# Stepwise mutation of a minibinder against toluate 1,2-dioxygenase subunit beta

The target was toluate 1,2-dioxygenase subunit beta from *Pseudomonas putida*.

Target sequence: MTISYEAVRDFLYREARYLDDKQWESWLEMYAPDATFWMPAWDDRDQLTEDPQSQISLIWYGNRSGLEDRVFRIKTERSSATIPDTRTSHNISNLELLEQSDGVCKLRYNWHTMNYRYKTVDHFFGTNFCTLDTCGETPLITAKKVVLKNDYIRQVIDVYHV

Starting binder sequence: GRPVFSFEPPIYDEDGDVREIEIKVKDAKDFNLADVLSEDYIVKTKQKGDYNIIILRPLRFLR

Folding the sequences together gives this model.
Amino acid sequence: MTISYEAVRDFLYREARYLDDKQWESWLEMYAPDATFWMPAWDDRDQLTEDPQSQISLIWYGNRSGLEDRVFRIKTERSSATIPDTRTSHNISNLELLEQSDGVCKLRYNWHTMNYRYKTVDHFFGTNFCTLDTCGETPLITAKKVVLKNDYIRQVIDVYHV
Amino acid sequence: GRPVFSFEPPIYDEDGDVREIEIKVKDAKDFNLADVLSEDYIVKTKQKGDYNIIILRPLRFLR
């Protein structure tokens, strides 16, 4: 069973929209319960860390519960009068389907997100590598590796920046 | 107990301003760098012995 390039593109555009529109529950449902989410960090030799078990990550979650915890935190902080909402625009480009077999699709794409807060635009950008389970009627993300090319963290970085 | 991380004394420049902060992290898989960042820093990591070291350098050293 294979998934079309257009279907994958539309799926990724939907994820970007859910994040921009703060549809957190819909966003979470795009991930399998055991999905991994990994943002490696940059080391002092300007290389990405390679093993989330033994090297520091910006974010490493071995299943979806970490993303669920972040959504809960975002919703709790949003109810605080002292924490301003941010506005984001997620932009996806250069999608490539790398491999498909047995209901598994591996892909990569470039991304950049503009984040507006305190009258300032912050830019986050990089490349994502994503694995989809395509066995069901709708795809599920089973792994996402987020390569953030910034090694400068101006403010708290979170899942809605990438 | 066993702390997840600990701070080293800051490294200061010639003017007495913080140049670098190091954080030792014992169990890398249980530590998300994004959870501790709250200021404008350049962020790098490295391994040193049995520890992972997070290096925070204030942005002003890039000017």

All structures and binding effects described here were computed rather than measured.

## Step 1

With Leu37 to Val, Asp40 to Gly and Asn52 to Trp, the binder was predicted to hold the target about as firmly as before. Val37 still touched target Ile153, while Gly40 gave up a hydrogen bond to target Tyr152. The large Trp52 ring added packing against target Thr49 and Gln55. Gain and loss may have cancelled, and the starting design remained the current lead.

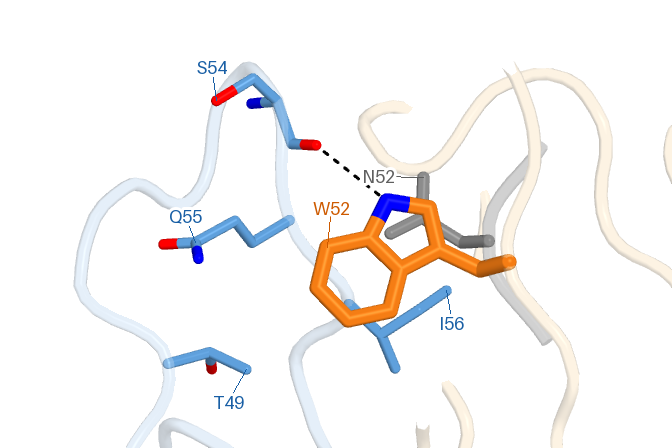
Asn52 to Trp beside target Thr49, Ser54, Gln55 and Ile56, with the old side chain gray, the new one orange and target residues blue. These views use one predicted model apiece and draw its polar contacts as dashes; a bond that most other predictions lack is treated as absent in the text.

## Step 2

With the current lead as the baseline, Leu33 to Ile and Ile42 to Ser left predicted affinity about level and were not retained. Ile33 stayed on target Leu58 but lost target Ile56 and Ser57. Ser42 exchanged packing against target Tyr152 for a hydrogen bond to the backbone of target Asp151.

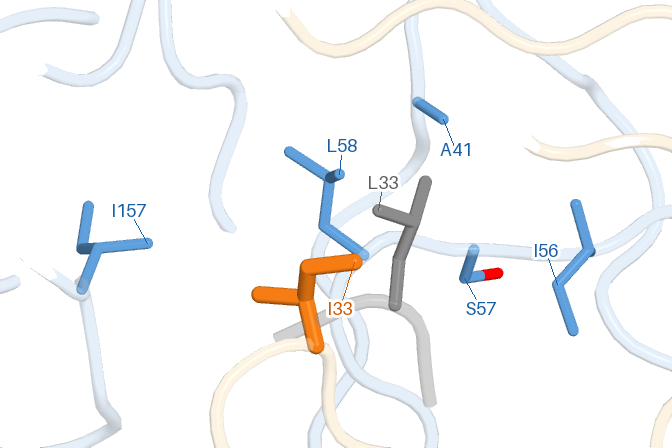
Leu33 to Ile beside target Ile56, Ser57 and Leu58.

## Step 3

The computed verdict on Ala28 to Pro and Ile42 to His was essentially unchanged binding, so the lead stood. Like alanine, Pro28 lay against the target loop from Ser54 to Ile56. His42 left target Tyr152 and hydrogen-bonded to target Asp151, apparently an even trade.

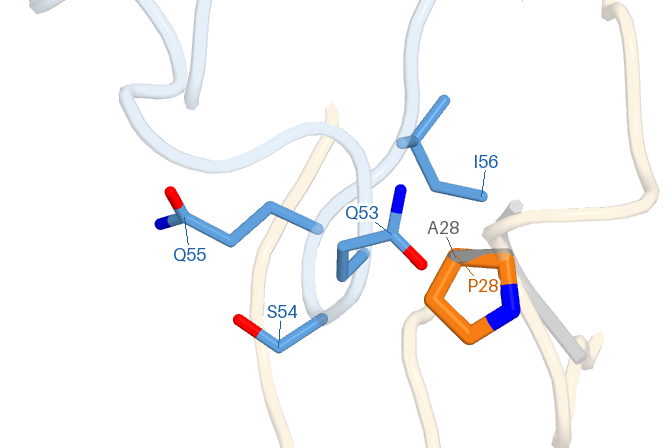
Ala28 to Pro beside target Gln53 through Ile56.

## Step 4

When Ala34 to Met, Val43 to Ile and Lys44 to Arg were present, the binder's modelled hold stayed about the same. Met34 extended to target Ile153 and Ile157, and Ile43 reached target Leu58. Arg44 preserved the salt bridges to target Asp46 and Asp151 while meeting target Trp42. Binder Ala28 and Leu33 lost target Ile56, possibly offsetting these gains, and the set was dropped.

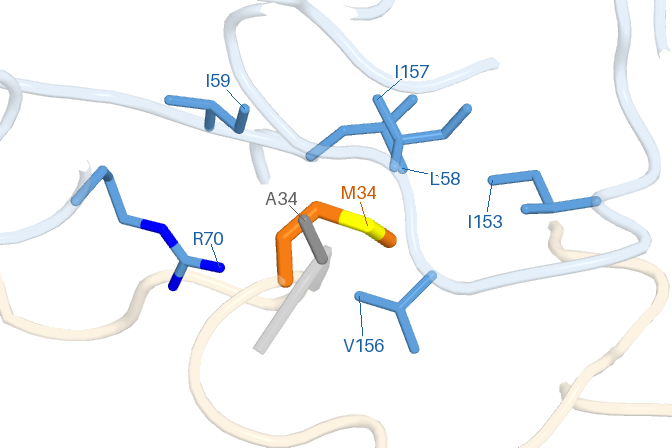
Ala34 to Met beside target Leu58, Ile59, Ile153 and Ile157.

## Step 5

Versus the current lead, the variant with Leu37 to Trp and Tyr41 to Leu probably bound worse in the prediction and was set aside. Binder Leu37 had rested against target Ile153, with which Tyr41 shared a backbone hydrogen bond. The variant could not be placed reliably on the target, leaving the cause unresolved.

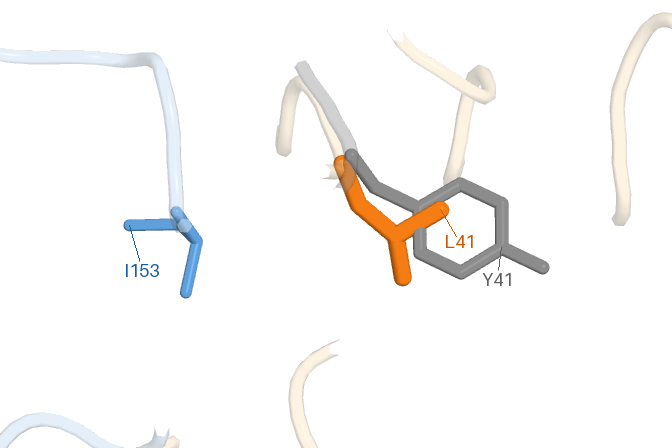
Tyr41 to Leu with target Ile153.

## Step 6

The binder bearing Lys29 to Asp and Thr45 to Leu was predicted to stick less well than the current lead, which was kept. Lys29 had touched target Gln53, and Thr45 had paired its backbone with target Trp42 and Asp44. Leucine may have disturbed that pairing, but no dependable model of the new complex emerged to show it.

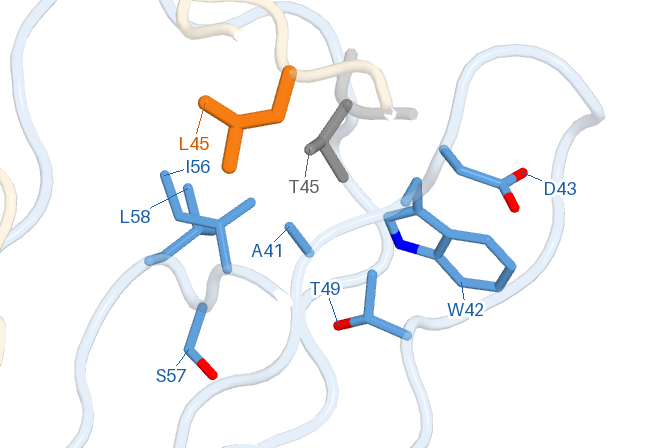
Thr45 to Leu with target Trp42, Asp43 and Ile56.

## Step 7

With Tyr41 to Trp and Ile55 to Lys, the binder was expected to hold about as firmly as the current lead and did not replace it. Trp41 retained the backbone hydrogen bond to target Ile153, which requires no particular side chain. Binder Ile55 had only grazed target Asp44, and lysine found no lasting partner.

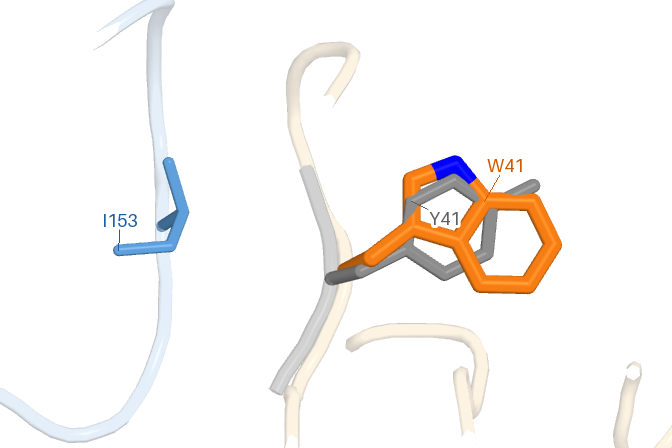
Tyr41 to Trp beside target Ile153.

## Step 8

Taking the current lead as the baseline, Ala28 to Pro, Leu33 to Ile and Lys44 to Arg raised predicted affinity, and this variant became the lead. Pro28 kept alanine's contacts and may have stiffened its loop. Ile33 stayed on target Leu58, exchanging target Ile56 and Ser57 for the hydrophobic Ile59 and Ile157.

Arg44 kept lysine's salt bridges, lay against target Trp42 and hydrogen-bonded to the backbone of target Asp43, roles suited to its broad, charged guanidinium group. Each mutation had already appeared in a neutral set, so none could be credited alone.

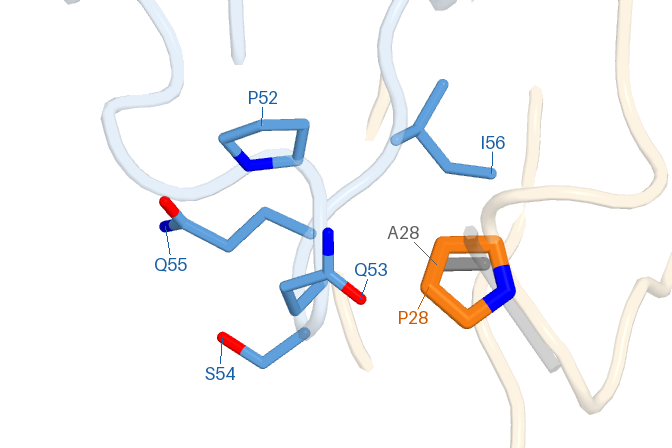
Ala28 to Pro beside target Pro52 through Ile56.

## Step 9

The predicted verdict on Ile42 to Ser and Asn52 to Trp was reduced binding, and both were discarded. Ser42 kept target Tyr152 but lost target Asp151, while Trp52 again reached target Thr49 and Gln55. Both had been tolerated in earlier combinations, and the contacts did not clearly explain the difference.

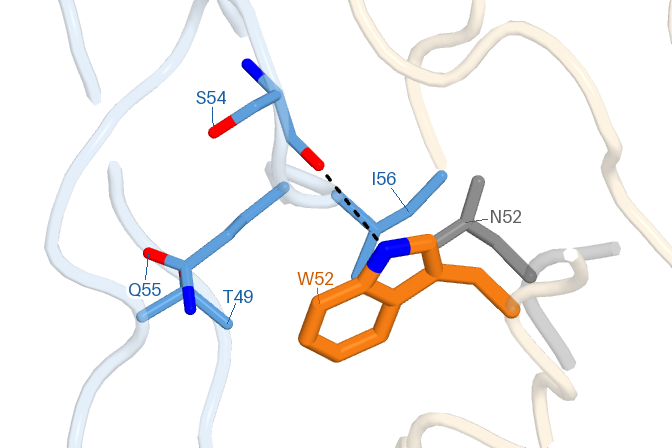
Asn52 to Trp beside target Thr49, Ser54, Gln55 and Ile56.

## Step 10

Once Ala34 to Leu and Ile42 to Tyr were present, the binder's modelled hold tightened, giving a new lead. Ala34 had touched only target Asp158, whereas leucine settled against target Met39, Leu58, Ile59 and Ile157 and restored a backbone hydrogen bond with Leu58. Tyr42 met target Asp151 and Tyr152 as isoleucine had. Fuller hydrophobic packing at position 34 was the likelier cause, although it was not tested alone.

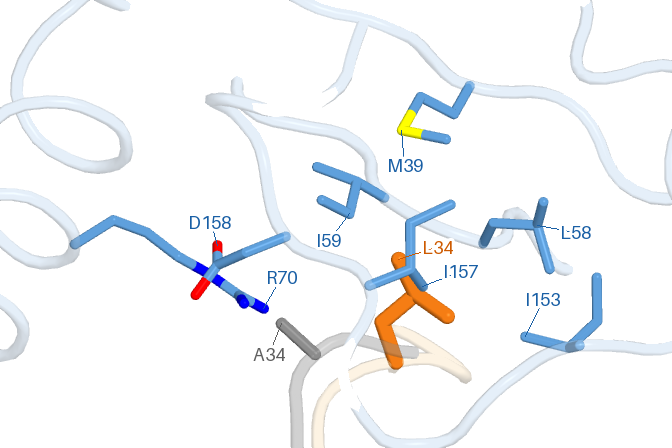
Ala34 to Leu among target Met39, Leu58, Ile59 and Ile157.

## Step 11

Versus the current lead, the variant with Leu34 to Met, Tyr41 to Ala and Tyr42 to Ser was predicted to bind worse and was rejected. The more flexible Met34 lost target Met39 and gained target Ile153. Ala41 kept its backbone hydrogen bond, while Ser42 only brushed target Asp151 and Tyr152. This step alone could not separate their effects.

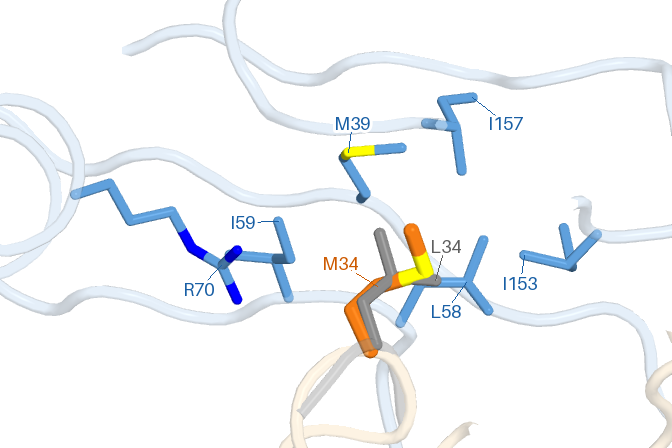
Leu34 to Met among target Met39, Leu58, Ile59, Ile153 and Ile157.

## Step 12

With Leu37 to Glu and Asn52 to Trp, the modelled binder held the target less firmly, so the lead was unchanged. Trp52 added target Gln55, but Glu37 lost leucine's contact with target Ile153 and made no stable replacement. A carboxylate plausibly suited that hydrophobic neighbour poorly, though Trp52 may have contributed.

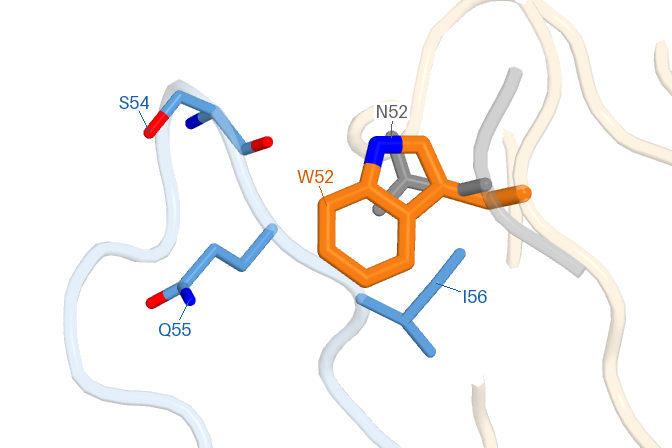
Asn52 to Trp beside target Ser54, Gln55 and Ile56.

## Step 13

Relative to the current lead, Ile33 to Ala, Thr45 to Val and Leu59 to Glu lowered computed affinity and were not kept. Ala33 preserved its backbone hydrogen bonds but no longer packed against target Ile56 and Ser57. Val45, lacking a hydroxyl, lost threonine's side-chain hydrogen bond to the backbone of target Trp42. These losses may have outweighed the new hydrogen bond between binder Glu59 and target Tyr152.

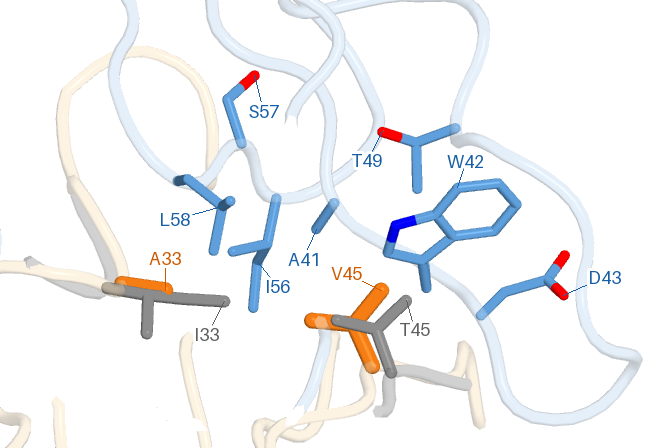
Thr45 to Val and Ile33 to Ala beside target Trp42, Asp43, Ile56 and Leu58.

## Step 14

The binder bearing Pro28 to Met and Ser38 to Asn was predicted to stick about as well as the current lead, which stayed in place. Met28 covered the same target loop as proline, suggesting that the ring was not essential. Asn38, like serine, scarcely reached target Gln155.

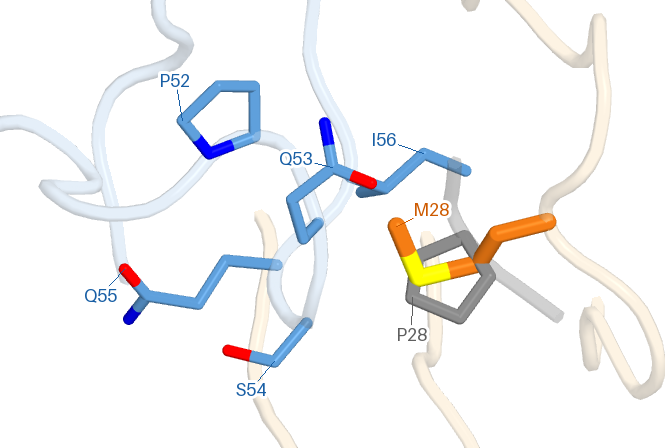
Pro28 to Met beside target Pro52 through Ile56.

## Step 15

The computed verdict on Tyr41 to Phe and Tyr42 to Thr was reduced binding, and neither was carried forward. Phe41 maintained the backbone hydrogen bond to target Ile153, and Thr42 kept target Tyr152 but lost target Asp151. These modest local changes offered no clear explanation.

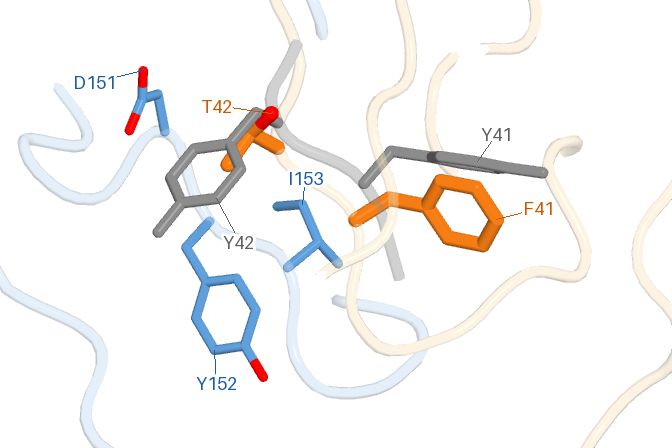
Tyr41 to Phe and Tyr42 to Thr beside target Asp151, Tyr152 and Ile153.

## Step 16

When Asn32 to Tyr and Leu59 to Ile were present, the binder's predicted hold loosened slightly, and the lead stood. Tyr32 added packing against target Trp60 and Tyr61, and binder Ile59 remained on target Tyr152. Elsewhere, binder Leu34 lost target Ile157 and Thr45 lost a hydrogen bond to target Trp42, which may have outweighed the added aromatic contact.

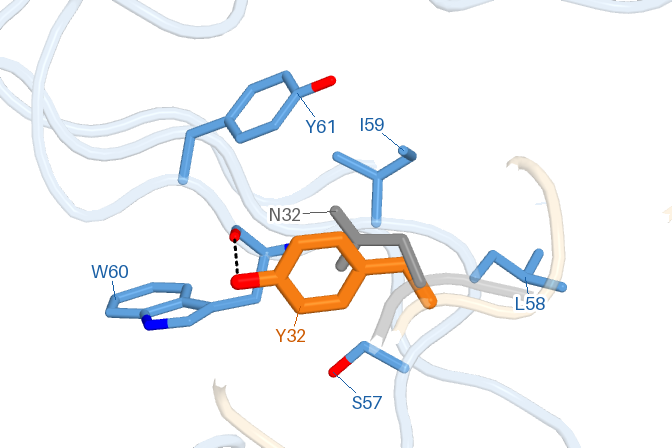
Asn32 to Tyr beside target Ile59, Trp60 and Tyr61.

## Step 17

Versus the current lead, the variant with Tyr41 to Ala and Tyr42 to Ser was predicted to bind slightly better and became the lead. Ala41 kept the backbone hydrogen bond to target Ile153, and Ser42 touched target Tyr152 but no longer Asp151. Binder Leu34 gained target Arg70 and Asp158, so the benefit may have been indirect. This variant differed from that of step 11 only at position 34, which tied the earlier decline to methionine replacing leucine.

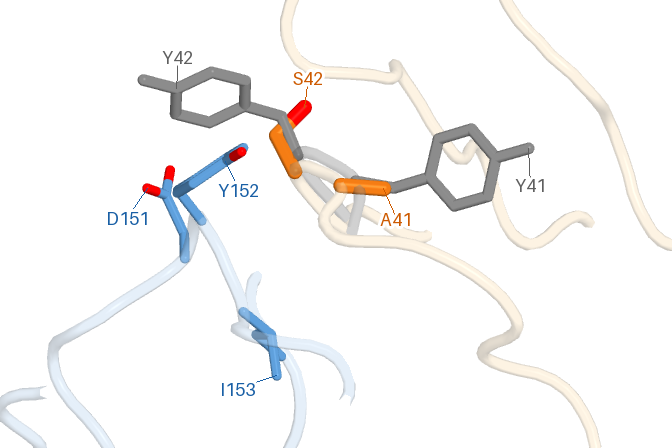
Tyr41 to Ala and Tyr42 to Ser beside target Asp151, Tyr152 and Ile153.

## The resulting design

The best design came from step 17 and carried Ala28 to Pro, Leu33 to Ile, Ala34 to Leu, Tyr41 to Ala, Ile42 to Ser and Lys44 to Arg. It was predicted to bind far better than the starting design, with moderate confidence in the modelled interface.

Final sequence: GRPVFSFEPPIYDEDGDVREIEIKVKDPKDFNILDVLSEDASVRTKQKGDYNIIILRPLRFLR

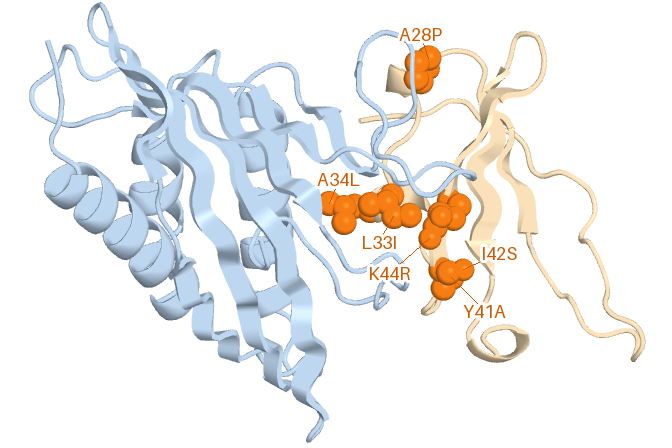
The final complex, with the target pale blue, the binder pale orange and side chains differing from the start as orange spheres.

## What the target wanted from a binder

The predictions favored branched hydrophobic side chains at binder positions 33, 34 and 37, facing target Leu58, Ile59, Ile153 and Ile157. Leucine over methionine at 34 was the clearest preference. Binder position 28 accepted proline or methionine and, with Phe31, Asn52 and Ile54, covered target Ile56.

Backbone hydrogen bonds from binder positions 41, 43 and 45 anchored the binder along target Ile153, Asp151, Trp42 and Asp44, and small side chains sufficed at binder positions 41 and 42. The favored design also matched charges, setting binder Arg44 against target Asp46 and Asp151, and binder Asp40 against target Arg154.

The predictions argued more tentatively against alanine at binder position 33, glutamate or tryptophan at 37, replacing Thr45 with leucine or valine, and tryptophan at 52, since each was assessed only alongside other mutations. Larger side chains often added contacts without improving predicted binding.